User: The target is a cupin domain-containing protein from Pseudomonadota, possibly just one domain of it: MANDVSTITKPGSKSGAKPGMKAGYSSAKKPVMVPGRRDFFAYRDLGVKDASNGTMRAQLTTAITGMTQPTGWHYHVCDHQFVYALKGWVELEFENGETCRLEAGDSVYIPGGLHHNELRTSDDLEILEVSVPGEIGTVPVDPPAKRA
The starting design is a 65-residue minibinder: DEEEELELELSEEMEKHRDNPDGFIEYLRKVRREYIEKNGEKGIEKLDKLLQKEHQKFVKKYNEQ

Predicted complex (target, then binder):
């Protein structure tokens, strides 16, 4: 039998959120535009890094002209990256030789350290990128050795 | 000439969309599509660099206001 404590909650009860974390709102009517690595993309910050106290990042990446060249083989210094395509498509290749074409409605998970390369995009690509933690690094690498 | 007309149009459209980054991006895409319809991909690399540079100018001005 549980000891019942009053179910009445005092006004202003404490938040259930972890310290330093808050709801983060981003309006498409007043986007926060930020610089990024590639001139052929536009980047919109969604406020998640600030709201999550650095534990998570989310941004929209939008093609201006489409890719003019592959991004080159690289990996990210992070725990997790998640990508969801909202419009258009992007072609990816991975160190194990697999490729995929991420079209609107598709998603891909890329763990930190996994070598990959973005080959081509449509000129109207729009993707949501989420990463954990909020600060990530990108390290260029040589292409993997060809397999016989 | 057509390059001078485009640069003038880009300046006007940048001001028109000063509070609307998505609208400016859609305009740049429209310019690119119309170029390809007329010329194919001949000269597209030069156009792409111009459009990317104009977008960078836009973002800088957008962030400074």
């Amino acid at each position: 039998m549980a000891n019942d404590v009053s179910t009445i909650t005092k006004p202003g009860s404490k938040s259930g959120a972890k310290p330093g974390m808050k709801a983060g709102y981003s309006s498409a009517k007043k986007p926060v535009m930020v610089p990024g690595r590639r001139d052929f993309f536009a980047y919109r910050d969604l406020g998640v890094k600030d709201a999550s106290n650095g534990t998570m990042r989310a941004q929209l990446t939008t093609a201006i002209t489409g890719m003019t060249q592959p991004t080159g083989w690289h990996y990210h210094v992070c725990d997790h990256q998640f990508v969801y395509a909202l419009k258009g498509w992007v072609e990816l290749e991975f160190e194990n030789g697999e490729t995929c074409r991420l079209e609107a409605g598709d998603s891909v998970y890329i763990p930190g350290g996994l070598h990959h390369n973005e080959l081509r995009t449509s000129d109207d690509l729009e993707i949501l990128e989420v990463s954990v933690p909020g600060e990530i690094g990108t390290v260029p690498v040589d292409p993997p050795a060809k397999r016989a | 000439d057509e390059e001078e007309e485009l640069e003038l149009e880009l300046s006007e459209e940048m001001e028109k969309h000063r509070d609307n980054p998505d609208g400016f991006i859609e305009y740049l895409r429209k310019v690119r599509r119309e170029y390809i319809e007329k010329n194919g991909e001949k000269g597209i690399e030069k156009l792409d660099k111009l459009l990317q540079k104009e977008h960078q100018k836009f973002v800088k001005k957008y962030n400074e206001q």
Where do they meet?

Reply: Binder helices 2 and 3 lie against target strand residues, including M33, A42 and A63, and loop residues, including P31, D39, F40, I64, T65 and D123. All structures and outcomes here are computed, not measured in an assay.

User: How does D22Y+Q56H affect the thermodynamic favourability of binding?

Reply: It is predicted to go up. On helix 2, D22 only grazes the target's A28, whereas Y22 lies against its P31, M33, R44 and T62. On helix 3, H56 gives up the hydrogen bond Q56 makes to target D39. The ring covering a partly nonpolar patch is the likelier source of the gain, though the edits come together. This mutant becomes the running best.

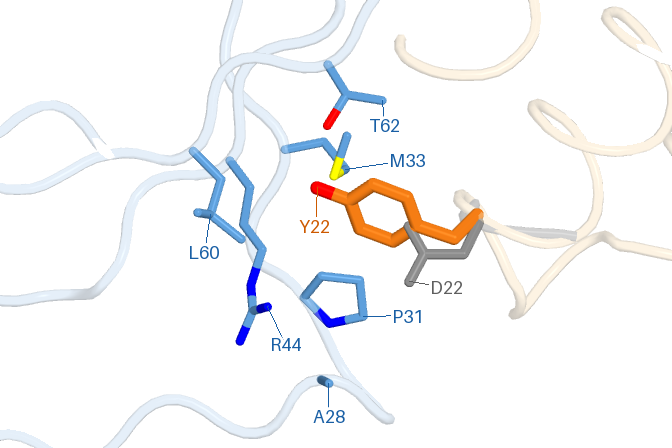
D22Y near target P31, M33, R44 and T62, with the old side chain gray, the new one orange and target residues blue. Dashes in these pictures mark polar contacts in a single prediction; the text counts only contacts that most of the models share.

User: Does D48N improve complementarity at the interface?

Reply: No, predicted binding is about unchanged. This helix 3 residue rests on target T65 either way, and asparagine also reaches T68. The charge seems to matter little, and D48 stays.

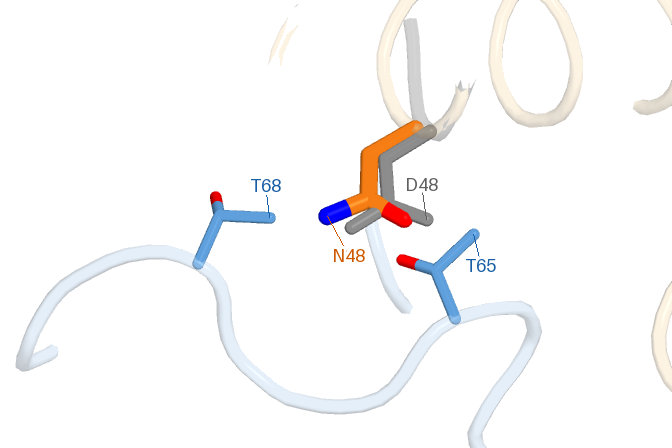
D48N with target T65 and T68.

User: Tell me plainly whether Q52N helps or harms.

Reply: Neither, really, in the prediction. The shorter amide on helix 3 still contacts target D39 and F40 and hydrogen-bonds to T65. Binder R32 loses its hydrogen bond to the T65 backbone at no evident cost. The edit is not kept.

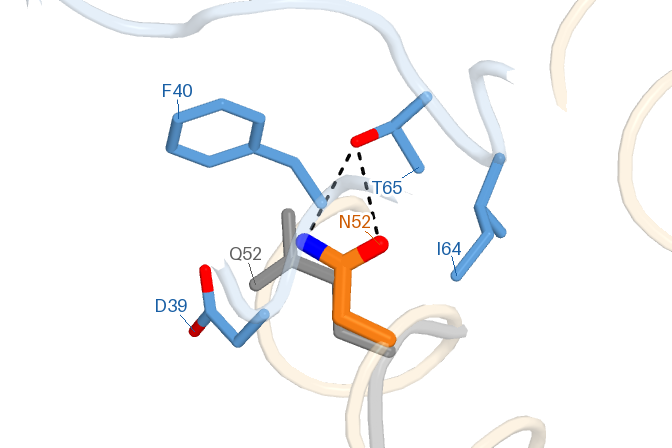
Q52N among target D39, F40 and T65.

User: What does V59T do to favourability?

Reply: It is essentially unaffected in the model. V59, on helix 3, sits against target M33, which the more polar threonine only brushes. That contact alone appears to count for little. Valine remains.

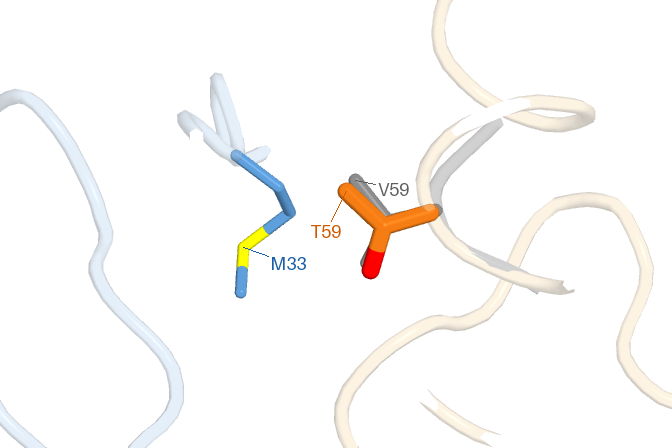
V59T beside target M33.

User: Does Y22W+I25V+H56Q make a better fit?

Reply: No, predicted binding worsens greatly. W22 trades target P31 for A42, while V25 on helix 2 and Q56 make only glancing contacts, like the residues they replace. Binder L28 and R29 gain contacts with target I64 and T62, but R32 loses its salt bridge to target D123. The bulkier ring may shift the helix, though no edit can be singled out. The mutant is dropped.

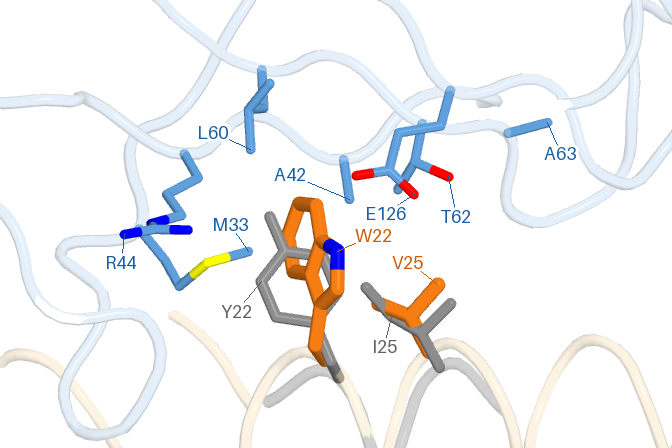
Y22W+I25V near target M33, A42, R44 and T62.

User: Does Y22M+Y62E help or harm?

Reply: It harms predicted binding badly. M22 keeps only target M33 of the tyrosine's partners. On helix 3, Y62 lies against M33 and hydrogen-bonds to the target's P31 backbone, while E62 holds no lasting contact. Removing both rings probably uncovers this patch, and new contacts from binder H56 and V59 do not compensate. Both tyrosines stay.

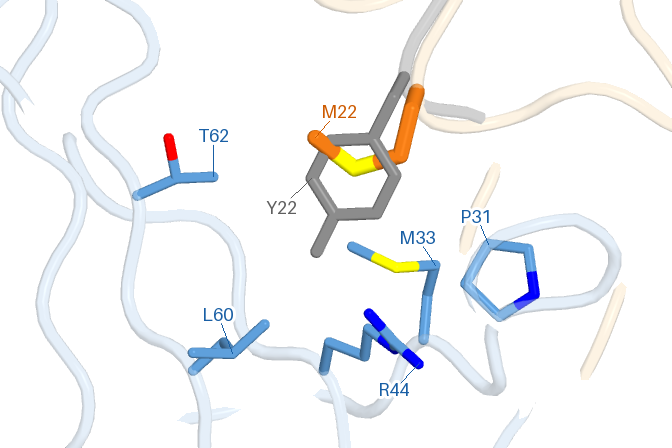
Y22M with target P31, M33, R44 and T62.

User: How does favourability respond to L6E+H17F+Y22D?

Reply: It goes down in the prediction. Positions 6 and 17, on helix 1, have no stable target contact before or after. D22 abandons the tyrosine's patch and just skims target A28. That is the visible loss, although the helix 1 edits could affect the fold. None is kept.

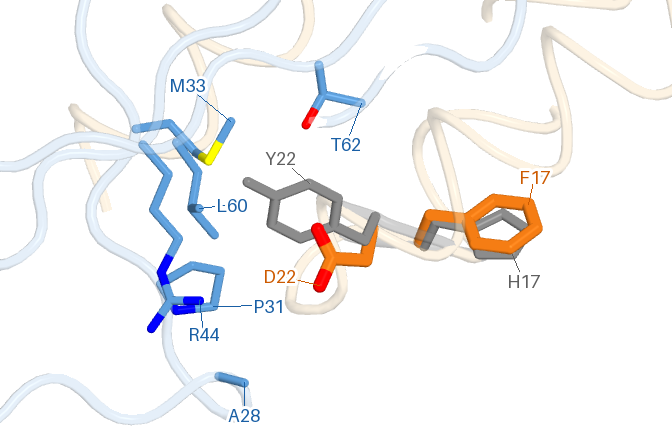
Y22D and H17F, with target A28, P31, M33, R44 and T62.

User: Does R32L improve complementarity?

Reply: No, predicted binding is far worse. R32, on helix 2, forms a salt bridge with target D123, leans on T65 and hydrogen-bonds to its backbone. The mutant cannot be placed reliably on the target. Leucine has no charge to offer D123, which plausibly explains why this one edit costs so much. It is discarded.

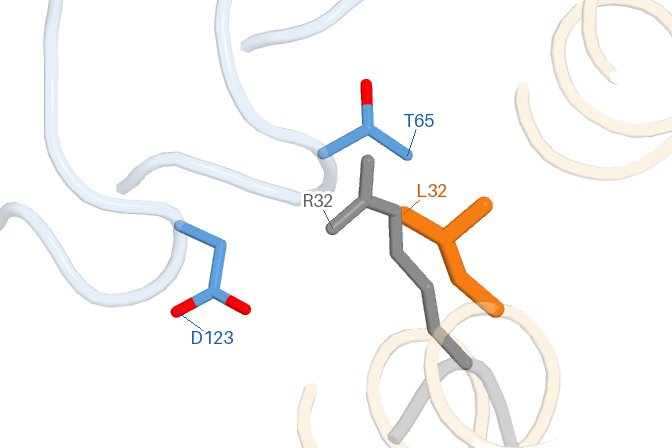
R32L with target T65 and D123.

User: Is E26R a help or a harm?

Reply: Neither, by the prediction. E26, on helix 2, is only just within reach of target K87, and arginine finds no steady partner. The position seems peripheral enough to tolerate a charge reversal. E26 stays.

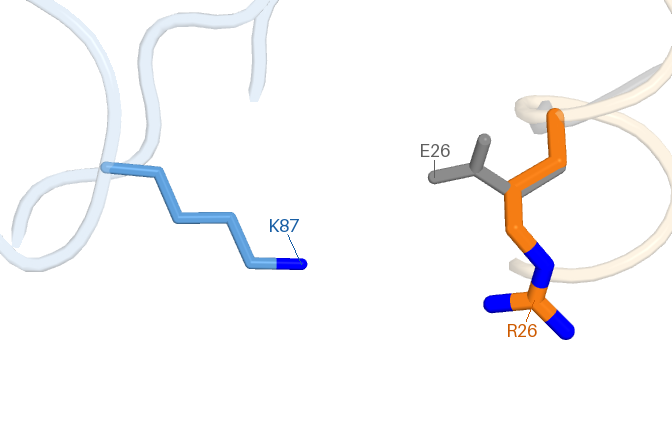
E26R near target K87.

User: How is favourability affected by R29H?

Reply: It is predicted to rise. R29, on helix 2, hydrogen-bonds to the target's A63 backbone and contacts D124, but brings a positive charge close to K87. Histidine keeps both contacts and adds a hydrogen bond to the I64 backbone. Being shorter and mostly neutral, it probably also relieves the repulsion. This is the new running best.

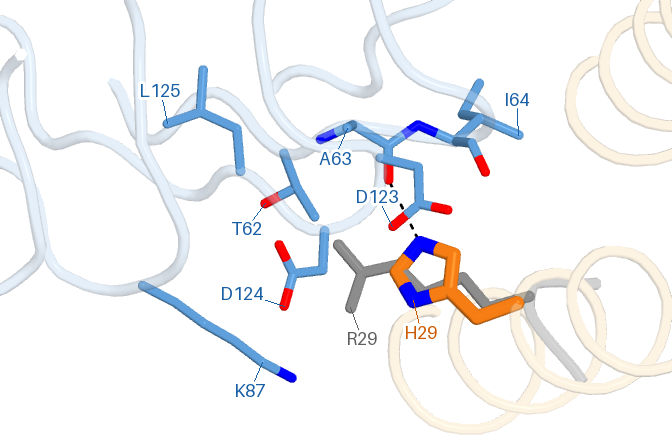
R29H among target A63, I64, K87 and D124.

User: Does Y22F+L28R+N63S improve the fit?

Reply: No, modelled binding worsens sharply. The edits remove the Y22 hydroxyl, put a charge on helix 2 where L28 grazes target I64, and shorten N63, which hydrogen-bonds from helix 3 to the target's M33 backbone. No trustworthy bound arrangement emerges, so contacts cannot show which is responsible. The running best stands.

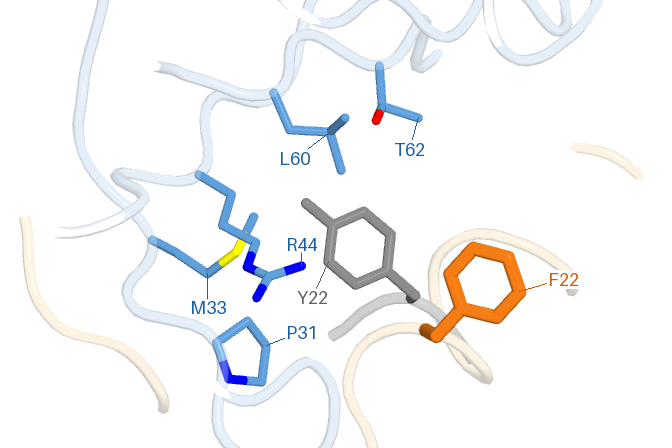
Y22F, laid onto the earlier design's pose, with target P31, M33, R44 and T62.

User: With H29 in place, does D48N help or harm?

Reply: Again neither, as predicted. Both side chains rest on target T65, a contact that seems indifferent to charge. D48 is retained.

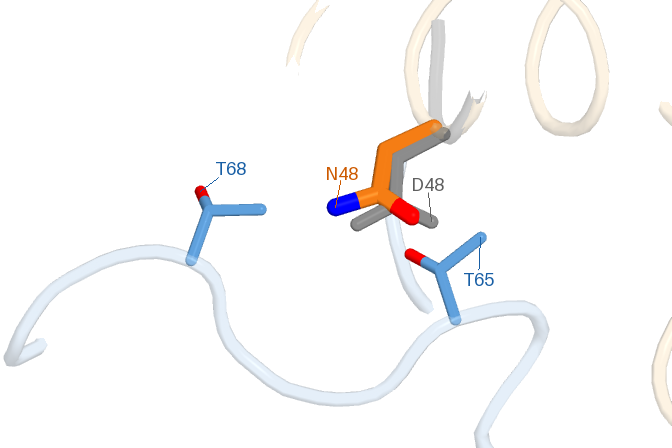
D48N beside target T65 and T68.

User: What happens to favourability with P21R+Q52L+V59L?

Reply: The predicted drop is large. In the running best, P21 on helix 2 nestles against target P31 and M33, V59 also touches M33, and Q52 meets D39, F40 and T65. Larger residues at 21 and 59 might crowd M33, but the mutant's placement is too uncertain to tell. It is set aside.

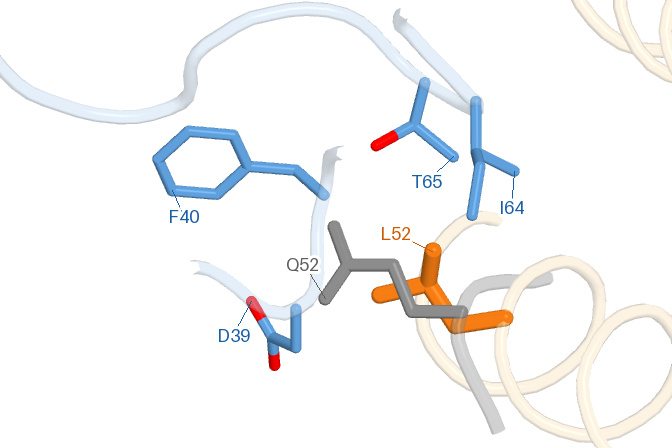
Q52L with target D39, F40 and T65.

User: Is complementarity better with E26Y+Q52Y+H55F?

Reply: No, predicted binding worsens. E26, which in this running best forms a salt bridge with target K87, gives way to a tyrosine hydrogen-bonded to target E126. Y52 keeps glutamine's partners, and F55 on helix 3 keeps histidine's, target A42 and I64. Binder H56 gains a hydrogen bond to the target's D39 backbone, while V59 leaves M33. These exchanges do not clearly explain the decline. The edits are not adopted.

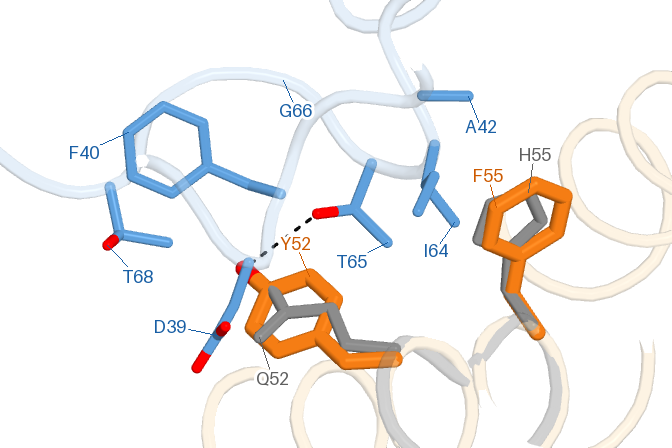
Q52Y+H55F near target D39, F40, A42, I64 and T65.

User: Does H55F alone help or harm?

Reply: Neither, really, in the model. Either ring fits against the target's nonpolar A42 and I64, which points to the other two edits, or the combination, as the previous mutant's problem. The running best is unchanged.

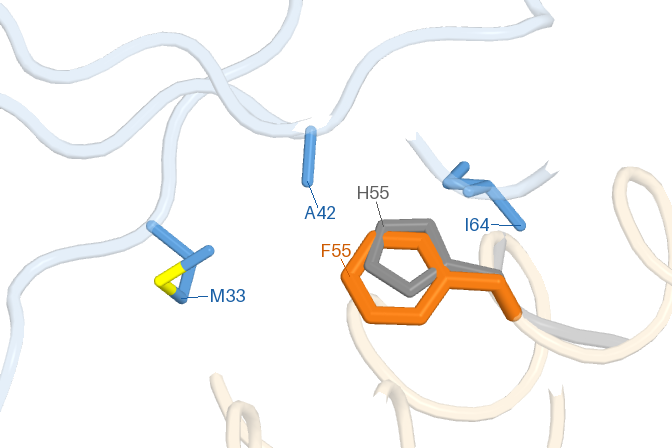
H55F against target A42 and I64.

User: How does R32K+Q52I+H55F affect favourability?

Reply: It is predicted to go up. K32 lets go of target T65 but lies against D123 and preserves the salt bridge. I52 also loses its T65 hydrogen bond, while keeping D39 and F40, whose ring suits a nonpolar neighbour. F55 stays on A42 and I64. Elsewhere, binder Y22 reaches target L60 and H56 bonds to the D39 backbone, while H29 loses its bond to I64. H55F alone is neutral, so the gain presumably involves K32, I52 or the combination. This mutant becomes the running best.

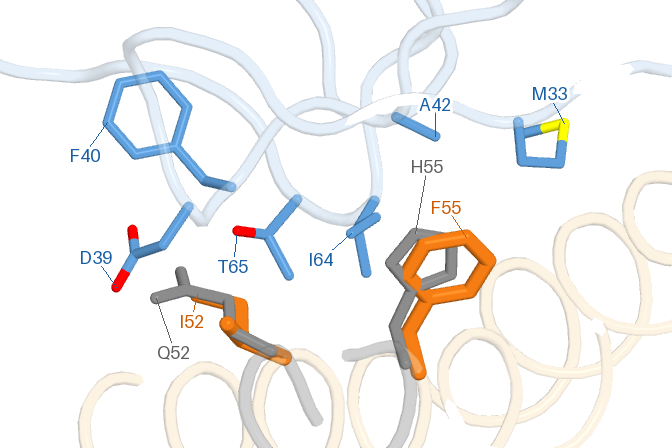
Q52I+H55F near target D39, F40, A42 and I64.

User: Which design is best overall?

Reply: That one, carrying D22Y+R29H+R32K+Q52I+H55F+Q56H. It has a confidently modelled interface and is predicted to bind far better than the start: DEEEELELELSEEMEKHRDNPYGFIEYLHKVKREYIEKNGEKGIEKLDKLLIKEFHKFVKKYNEQ

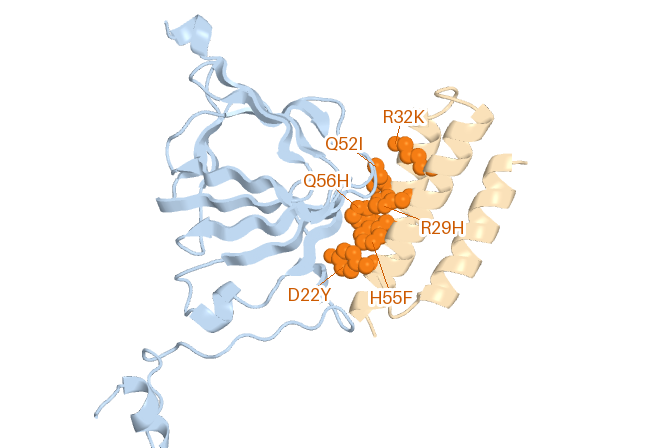
The final complex, with the target pale blue, the binder pale orange and side chains that differ from the start as orange spheres.

User: What does this target want from a binder?

Reply: The predictions favor three features on helix 2: tyrosine at 22 over the target's P31, M33, R44, L60 and T62; histidine at 29 bonding to the target backbone at A63; and a positive side chain at 32 for target D123. Binder P21, Y62 and N63 surround target M33 and seem worth keeping, though each is changed only alongside other edits.

On helix 3, the favored design has a ring at 55 against target A42 and I64, isoleucine at 52 beside F40, and histidine at 56 bonding to the D39 backbone. Positions 26, 48 and 59 tolerate the single edits tried.

The predictions disfavor removing the charge at 32 and placing arginine at 29, near target K87. Every mutant that replaces Y22 also fares worse, although each carries other edits too.